User: Which surface does this minibinder cover on its target, a calcium-binding protein from Burkholderiaceae?

Target: MEEQLSLPFKACVRKTMASSPLPAGEQVSVTALAHGDLCRVGIFVWARWGERDVVAPLAQLVPVASNKPTRVVVADWHYWYDQNYAF

Starting binder: SNIRLYQISPSVAVIVDGDNIILALKDKKTGEPWSVEIKKKGLNRLIVRHGKKTYLVYLNGKSVPVKDKHLRKIIEEAMRHFRAFLAAQ

This is the structural model for those sequences.
Amino acid sequence: MEEQLSLPFKACVRKTMASSPLPAGEQVSVTALAHGDLCRVGIFVWARWGERDVVAPLAQLVPVASNKPTRVVVADWHYWYDQNYAF
Amino acid sequence: SNIRLYQISPSVAVIVDGDNIILALKDKKTGEPWSVEIKKKGLNRLIVRHGKKTYLVYLNGKSVPVKDKHLRKIIEEAMRHFRAFLAAQ
Repeated sequence: MEEQLSLPFKACVRKTMASSPLPAGEQVSVTALAHGDLCRVGIFVWARWGERDVVAPLAQLVPVASNKPTRVVVADWHYWYDQNYAF
Repeated sequence: SNIRLYQISPSVAVIVDGDNIILALKDKKTGEPWSVEIKKKGLNRLIVRHGKKTYLVYLNGKSVPVKDKHLRKIIEEAMRHFRAFLAAQ
């Protein structure tokens, strides 16, 4: 995956995930890439949640009021993630 | 997919991705993100990432053979977290 995310960007947590502390419906600011590789299963980001910094899977997050390239990149990742890991 | 994520502190998280353990770090002084990856078994090779830069570092036992002081400190910090994480498992 190419680095086309415009950081930072605001995002909403779309669902709870066992591997993440973020509850669905929360708003966070994605501040940095924590881990991600085109040859890897997961992309993880640093997110500001209130006064805390946490690492969360990008698949858990939906950009809010971000630029179009960021929305497209994240949507493309959600599509790949949901096709490959939902089953 | 059996990816596990552990929040260690506000500046450190561990990601377990198959045979790989990844430490996501924030530099305490600059706030800059780093990641350090090692395989659970096999080679003593670290993959260190910072921005667009990737470093391949080969450990010699517990020695970190790196001349750059900043890179060495990041690796030493990461190895402390790896050891503590593995000991807690």

Expert: Its strands lie over a largely hydrophobic patch on the target's strands, formed by F44, W46 and V55 and bordered by A32, H35, V41 and D53. The structures and binding effects described here may be plausible, but all are computed rather than measured. Each mutant is compared with the best design so far, the parent sequence.

User: What does E37R do in the binder?

Expert: Binder E37, on strand 4, grazes target H35. Predicted binding is essentially unchanged. Arginine forms a salt bridge with target D37, apparently for no net benefit.

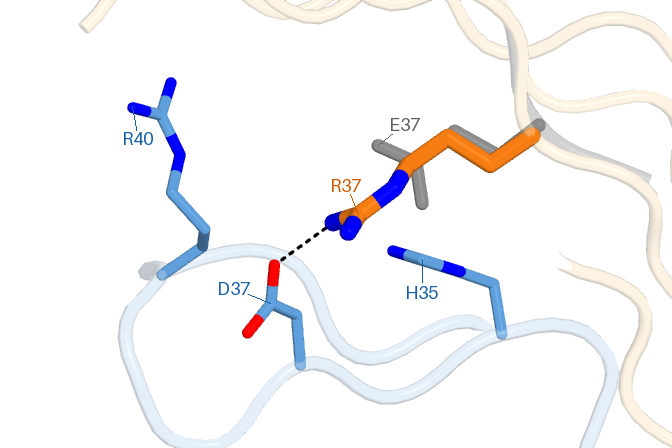
E37R beside target H35, D37 and R40, with the old side chain gray, the new one orange and target residues blue. Throughout, dashed lines are the polar contacts of just the one model drawn; the text goes by what most predictions agree on, which may be fewer bonds.

User: And L5M?

Expert: L5, on strand 1, rests against target F44 and V55. The calculation has no clear preference. Methionine keeps F44 and trades V55 for target S19, S20, A56 and P57, so wider reach alone seems insufficient.

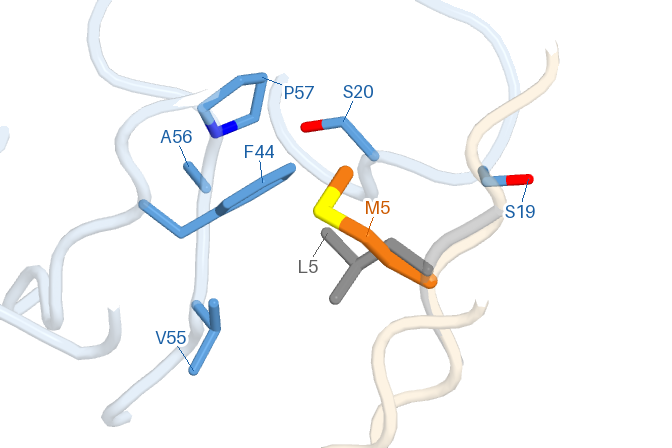
L5M with target S19, F44, V55 and their neighbors.

User: What about W34Y?

Expert: W34, on strand 4, has no stable contact with the target. The mutant is predicted to bind better and becomes the parent sequence. Tyrosine has no stable contact either, leaving the gain unexplained.

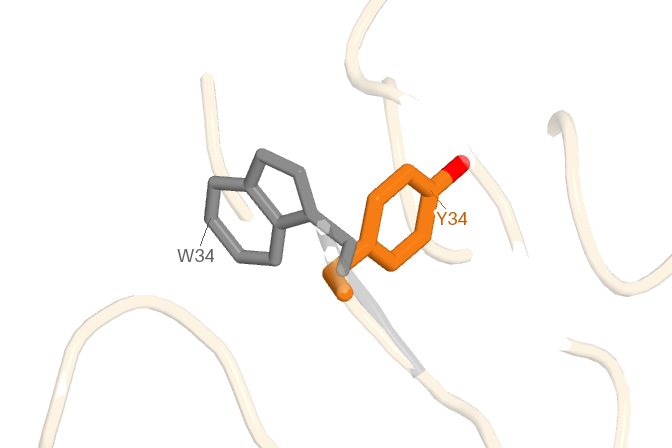
W34Y, with no target residue close enough to draw.

User: How does S11E/A13M/E37G fare?

Expert: Loop residue S11 brushes target W46, A13 on strand 2 meets target V55, and E37 now pairs with target R40 near the like-charged D37. The predicted loss is large. No reliable complex emerges; methionine may crowd V55, but no change is isolated.

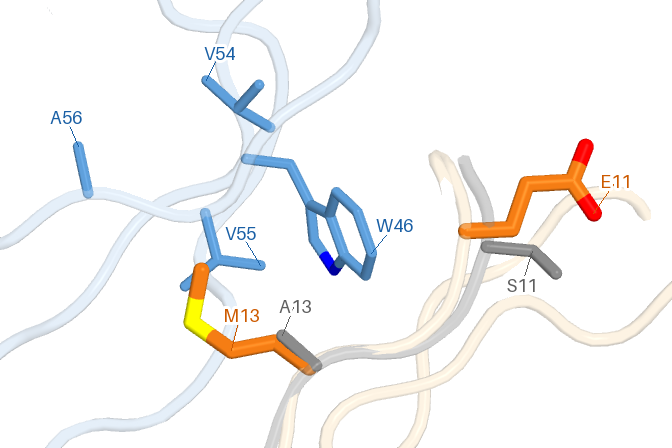
A13M and S11E overlaid on the earlier pose, near target W46 and V55.

User: And S11L/A24R/P33L?

Expert: S11 skims target W46, A24 on strand 3 lightly touches target A34, W46 and V55, and P33 on strand 4 sits against target A32. The calculation strongly disfavors this mutant. It has no dependable pose, perhaps because larger side chains crowd the interface.

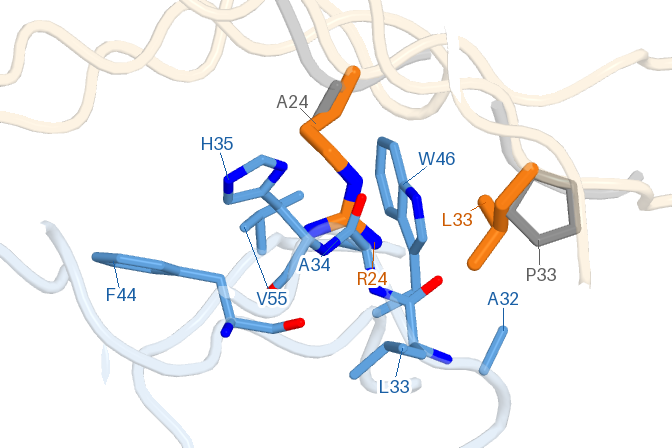
A24R and P33L overlaid on the earlier pose, near target A32, A34 and W46.

User: What happens with I3V/I22F/K26Y?

Expert: Loop residue I3 contacts target V41. On strand 3, I22 meets target H35 and V41, while K26 lies against target W46 and pairs with D53. The mutant is predicted to bind worse. The packing partners remain, with V3 adding target F44 and A24 settling against W46, but tyrosine loses the salt bridge, one possible contributor.

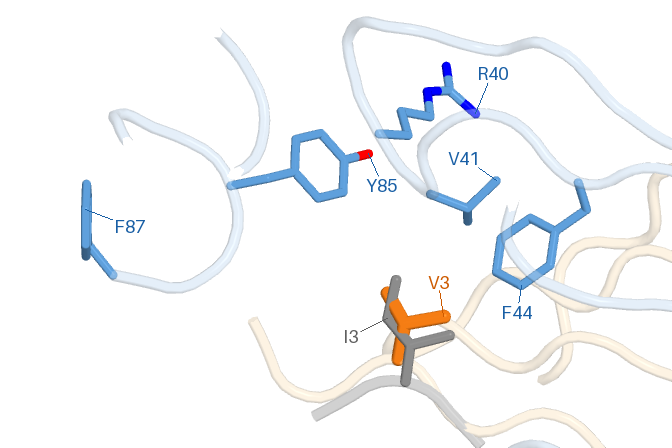
I3V with target R40, V41 and F44.

User: And I3K/L5I/K26Y?

Expert: I3 touches target V41, L5 meets target S19, F44 and V55, and K26 engages target W46 and D53. Predicted binding falls sharply, leaving no trustworthy pose. A charge beside hydrophobic V41 could be costly, though the changes cannot be separated.

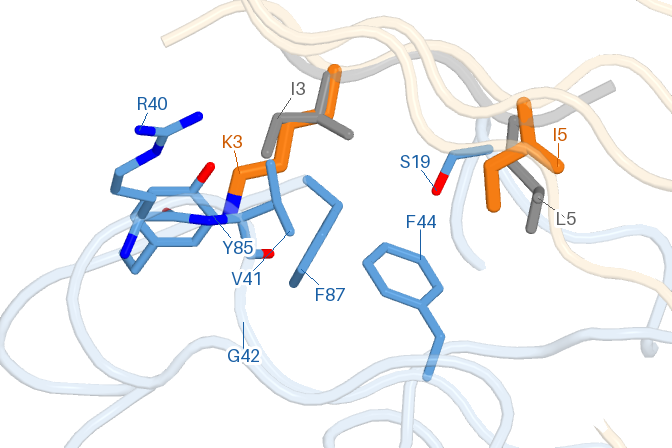
L5I and I3K overlaid on the earlier pose, near target S19, V41 and F44.

User: What does P33L do alone?

Expert: P33 rests on target A32. The change is predicted to diminish binding. Leucine contacts target W46 instead, while binder A24 and S35 pick up target A34 and H35. Binder K26 also nears the like-charged target R48, suggesting that the bulk forces an unfavorable adjustment.

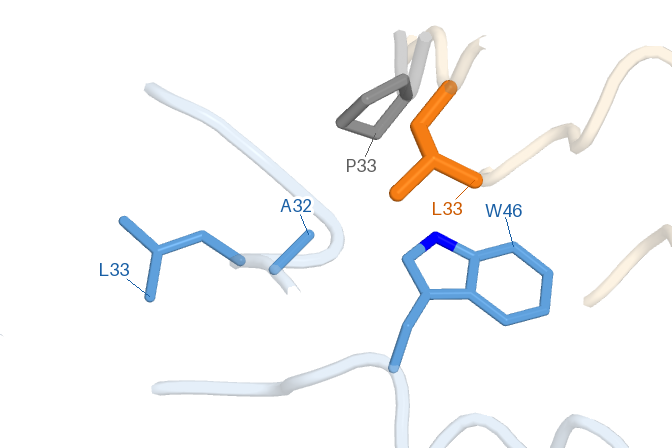
P33L with target A32, L33 and W46.

User: And A24R alone?

Expert: A24 only grazes target A34, W46 and V55. This is a large predicted loss, with no credible pose. Arginine probably cannot fit its bulk and charge into that hydrophobic space, which could also account for S11L/A24R/P33L.

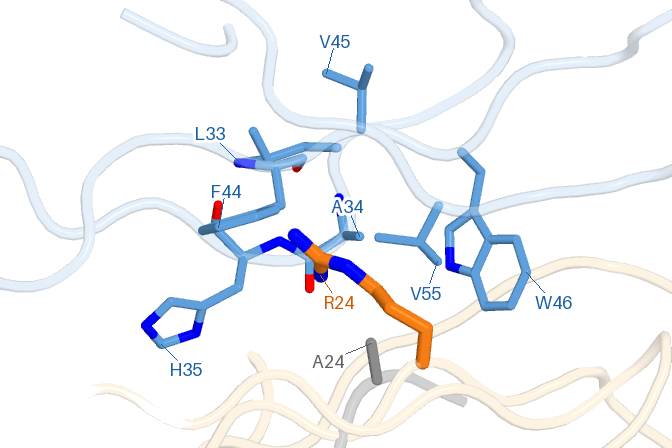
A24R overlaid on the earlier pose, near target A34, W46 and V55.

User: How about L5A/L25Q/K39F?

Expert: L5 contacts target S19, F44 and V55, L25 on strand 3 brushes target W46, and K39 on strand 4 lies near the similarly charged target R40. The mutant is predicted to bind far worse and cannot be placed reliably. Alanine may leave a cavity over F44, but its share is unknown.

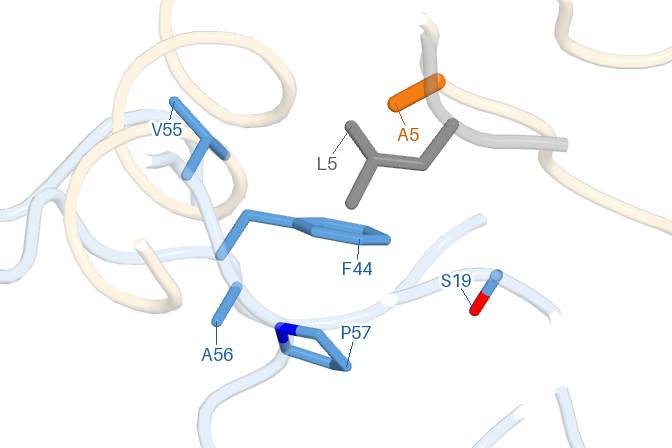
L5A overlaid on the earlier pose, near target S19, F44 and V55.

User: What does K26L do?

Expert: K26 lies along target W46 and forms a salt bridge with D53. The change is disfavored by the calculation. Leucine touches both, and binder A24 presses closer to W46, but the charge pairing is gone. Lysine may suit this spot by offering both a hydrocarbon stem and a charged tip.

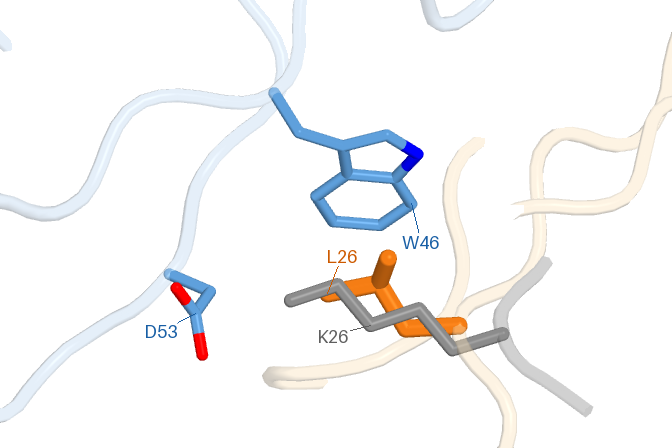
K26L with target W46 and D53.

User: And E37K?

Expert: Binder E37 pairs with target R40 while sitting near negative D37. Predicted binding stays about level. Lysine pairs with D37 instead, and binder S35 gains a hydrogen bond to target H35. Either charge apparently finds a partner here.

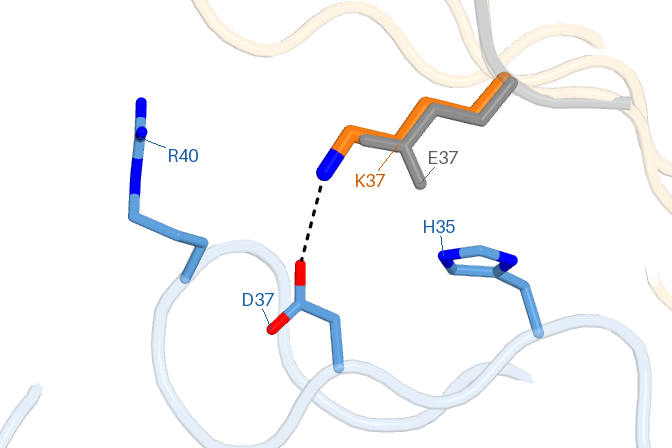
E37K with target H35, D37 and R40.

User: What about L5V?

Expert: L5 sits against target S19, F44 and V55. The change is predicted to boost binding and joins the parent sequence. Valine keeps S19 and F44, binder S35 hydrogen-bonds to target H35, and binder K52 reaches target E3. A compact hydrophobic side chain may let the strands seat better.

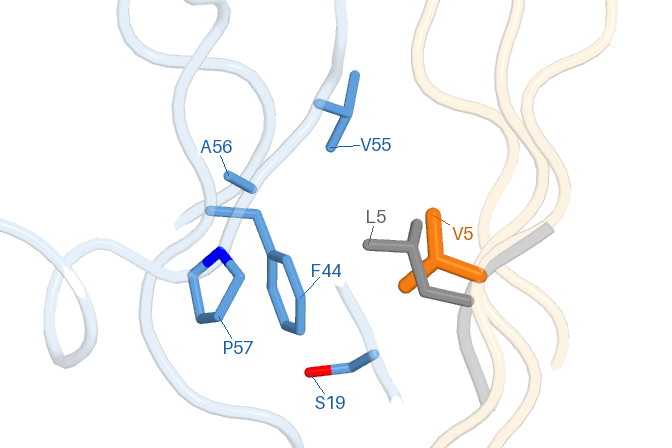
L5V with target S19, F44 and V55.

User: And A13Y?

Expert: A13 nestles against target V55. The mutant is predicted to bind much worse. Tyrosine reaches target W46, V54 and V55, but binder Q7 loses target P21, V54 and its hydrogen bond to the V55 backbone, bonding to target R52 instead. The ring probably displaces a useful anchor.

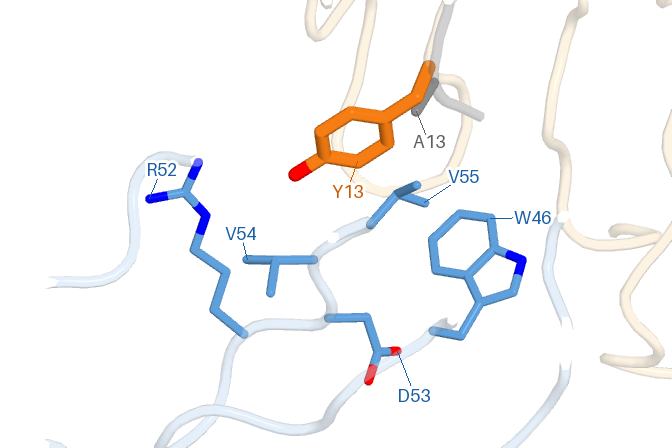
A13Y with target W46, V54 and V55.

User: How does S11I/L43K/K52N fare?

Expert: All lie in loops: S11 skims target W46, L43 has no lasting contact, and K52 touches target E3 and forms a salt bridge with it. The prediction hardly moves. I11 still skims W46, K43 and N52 lack stable contacts, and binder K26 loses its bridge to target D53, so neither bridge seems essential.

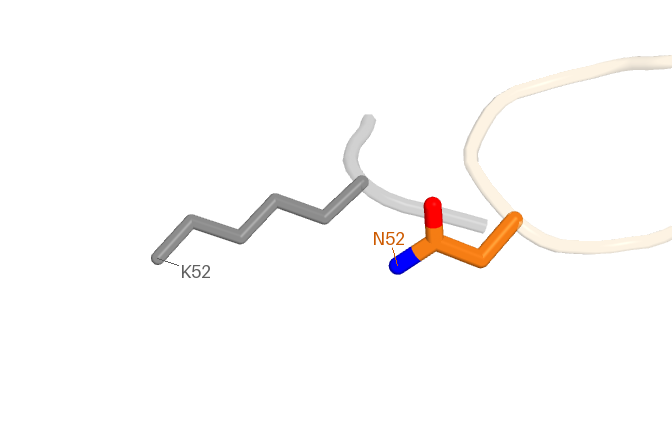
K52N, with the old binder overlaid on the new pose and no target residue close enough to draw.

User: And P10T/V12I/I15F?

Expert: Loop residue P10 grazes target W46 and D53. On strand 2, V12 brushes W46 and I15 rests on target F44. The result is a predicted loss. T10 and I12 remain marginal, while F15 adds target V55. Binder Q7 shifts its packing from target V54 to V55, A24 meets target A34, and S35 loses its hydrogen bond to target H35. Phenylalanine's bulk might cause this, but is not tested alone.

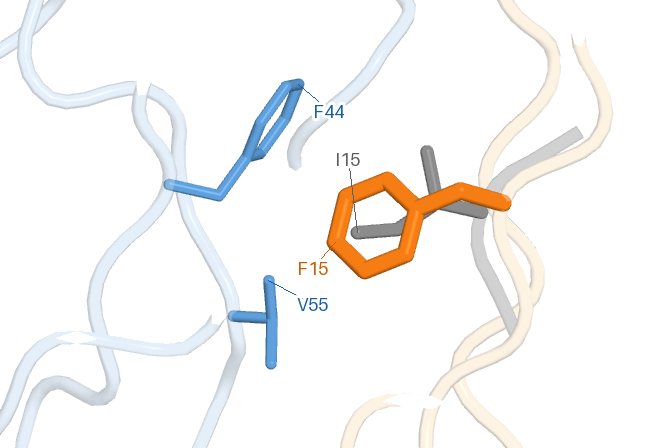
I15F with target F44 and V55.

User: What about S11I/K53N/Y58E?

Expert: S11 lightly touches target W46, while K53 and Y58, on strand 6, have no stable target contact. The mutant is favored by the calculation and becomes the parent sequence. These positions gain no contacts, and binder K26 loses its bridge to target D53, so the contacts neither explain the gain nor single out a change.

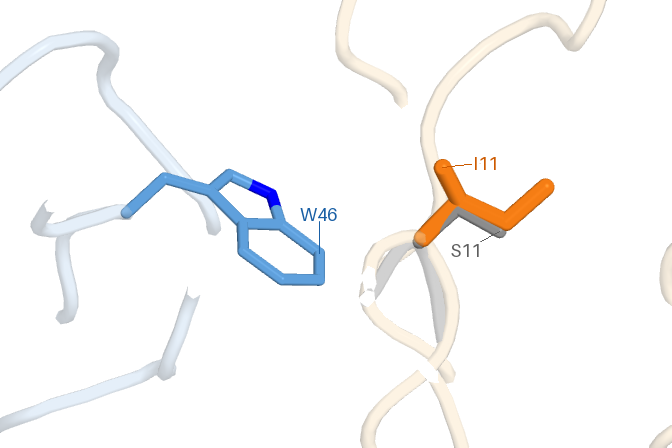
S11I with target W46.

User: And P33G?

Expert: P33 lies against target A32. Predicted binding is about the same, so proline stays. Glycine just brushes target A32, L33 and W46. Binder V5 gains target V55, the L25 backbone hydrogen-bonds to W46, and K26 regains target D53, perhaps offsetting the lost packing.

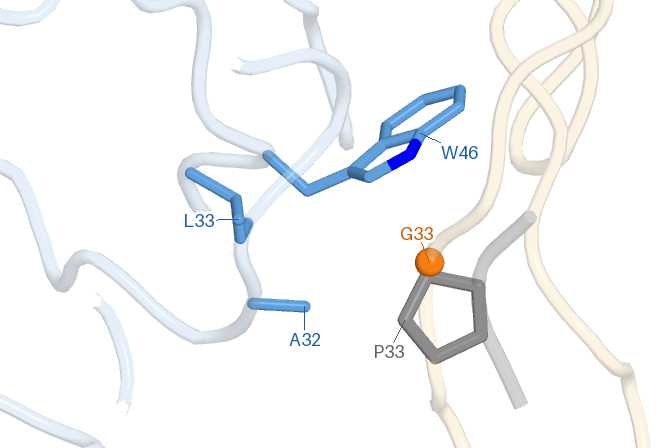
P33G with target A32, L33 and W46.

User: Which design comes out best, and what does this target want?

Expert: The best carries L5V/S11I/W34Y/K53N/Y58E. It is predicted to bind far better than the start, with a confidently modelled interface.

Final binder: SNIRVYQISPIVAVIVDGDNIILALKDKKTGEPYSVEIKKKGLNRLIVRHGKNTYLVELNGKSVPVKDKHLRKIIEEAMRHFRAFLAAQ

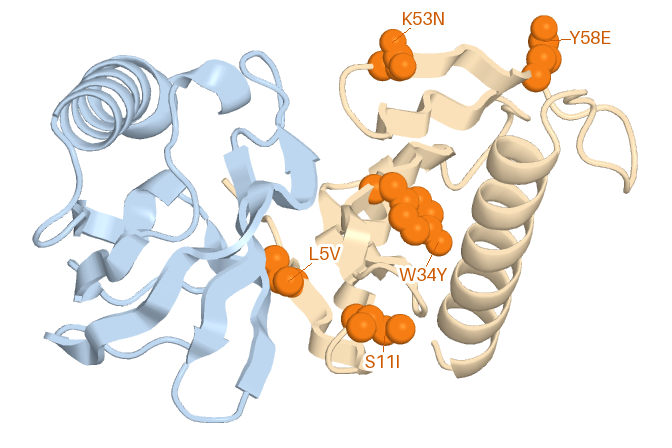
The final complex, with the target pale blue, the binder pale orange and side chains that differ from the start as orange spheres.

The predictions favor modestly sized hydrophobic side chains over the target's patch: binder V5 and I15 on target F44, I3 and I22 on target V41, and small alanines at 13 and 24 near target V55 and W46. Around these, the favored design keeps Q7 bonded to the target V55 backbone, S35 bonded to target H35, and K26 against W46, where lysine beats leucine although its salt bridge comes and goes. Binder position 37 accepts either charge, and position 33 takes proline or glycine. Some predicted gains arise away from stable contacts, so such positions merit exploration.

The calculation disfavors bulk at binder positions 13 and 24 strongly, and leucine at 33 less so. On this surface, avoid adding contacts with a large side chain that disturbs the fit of its neighbors.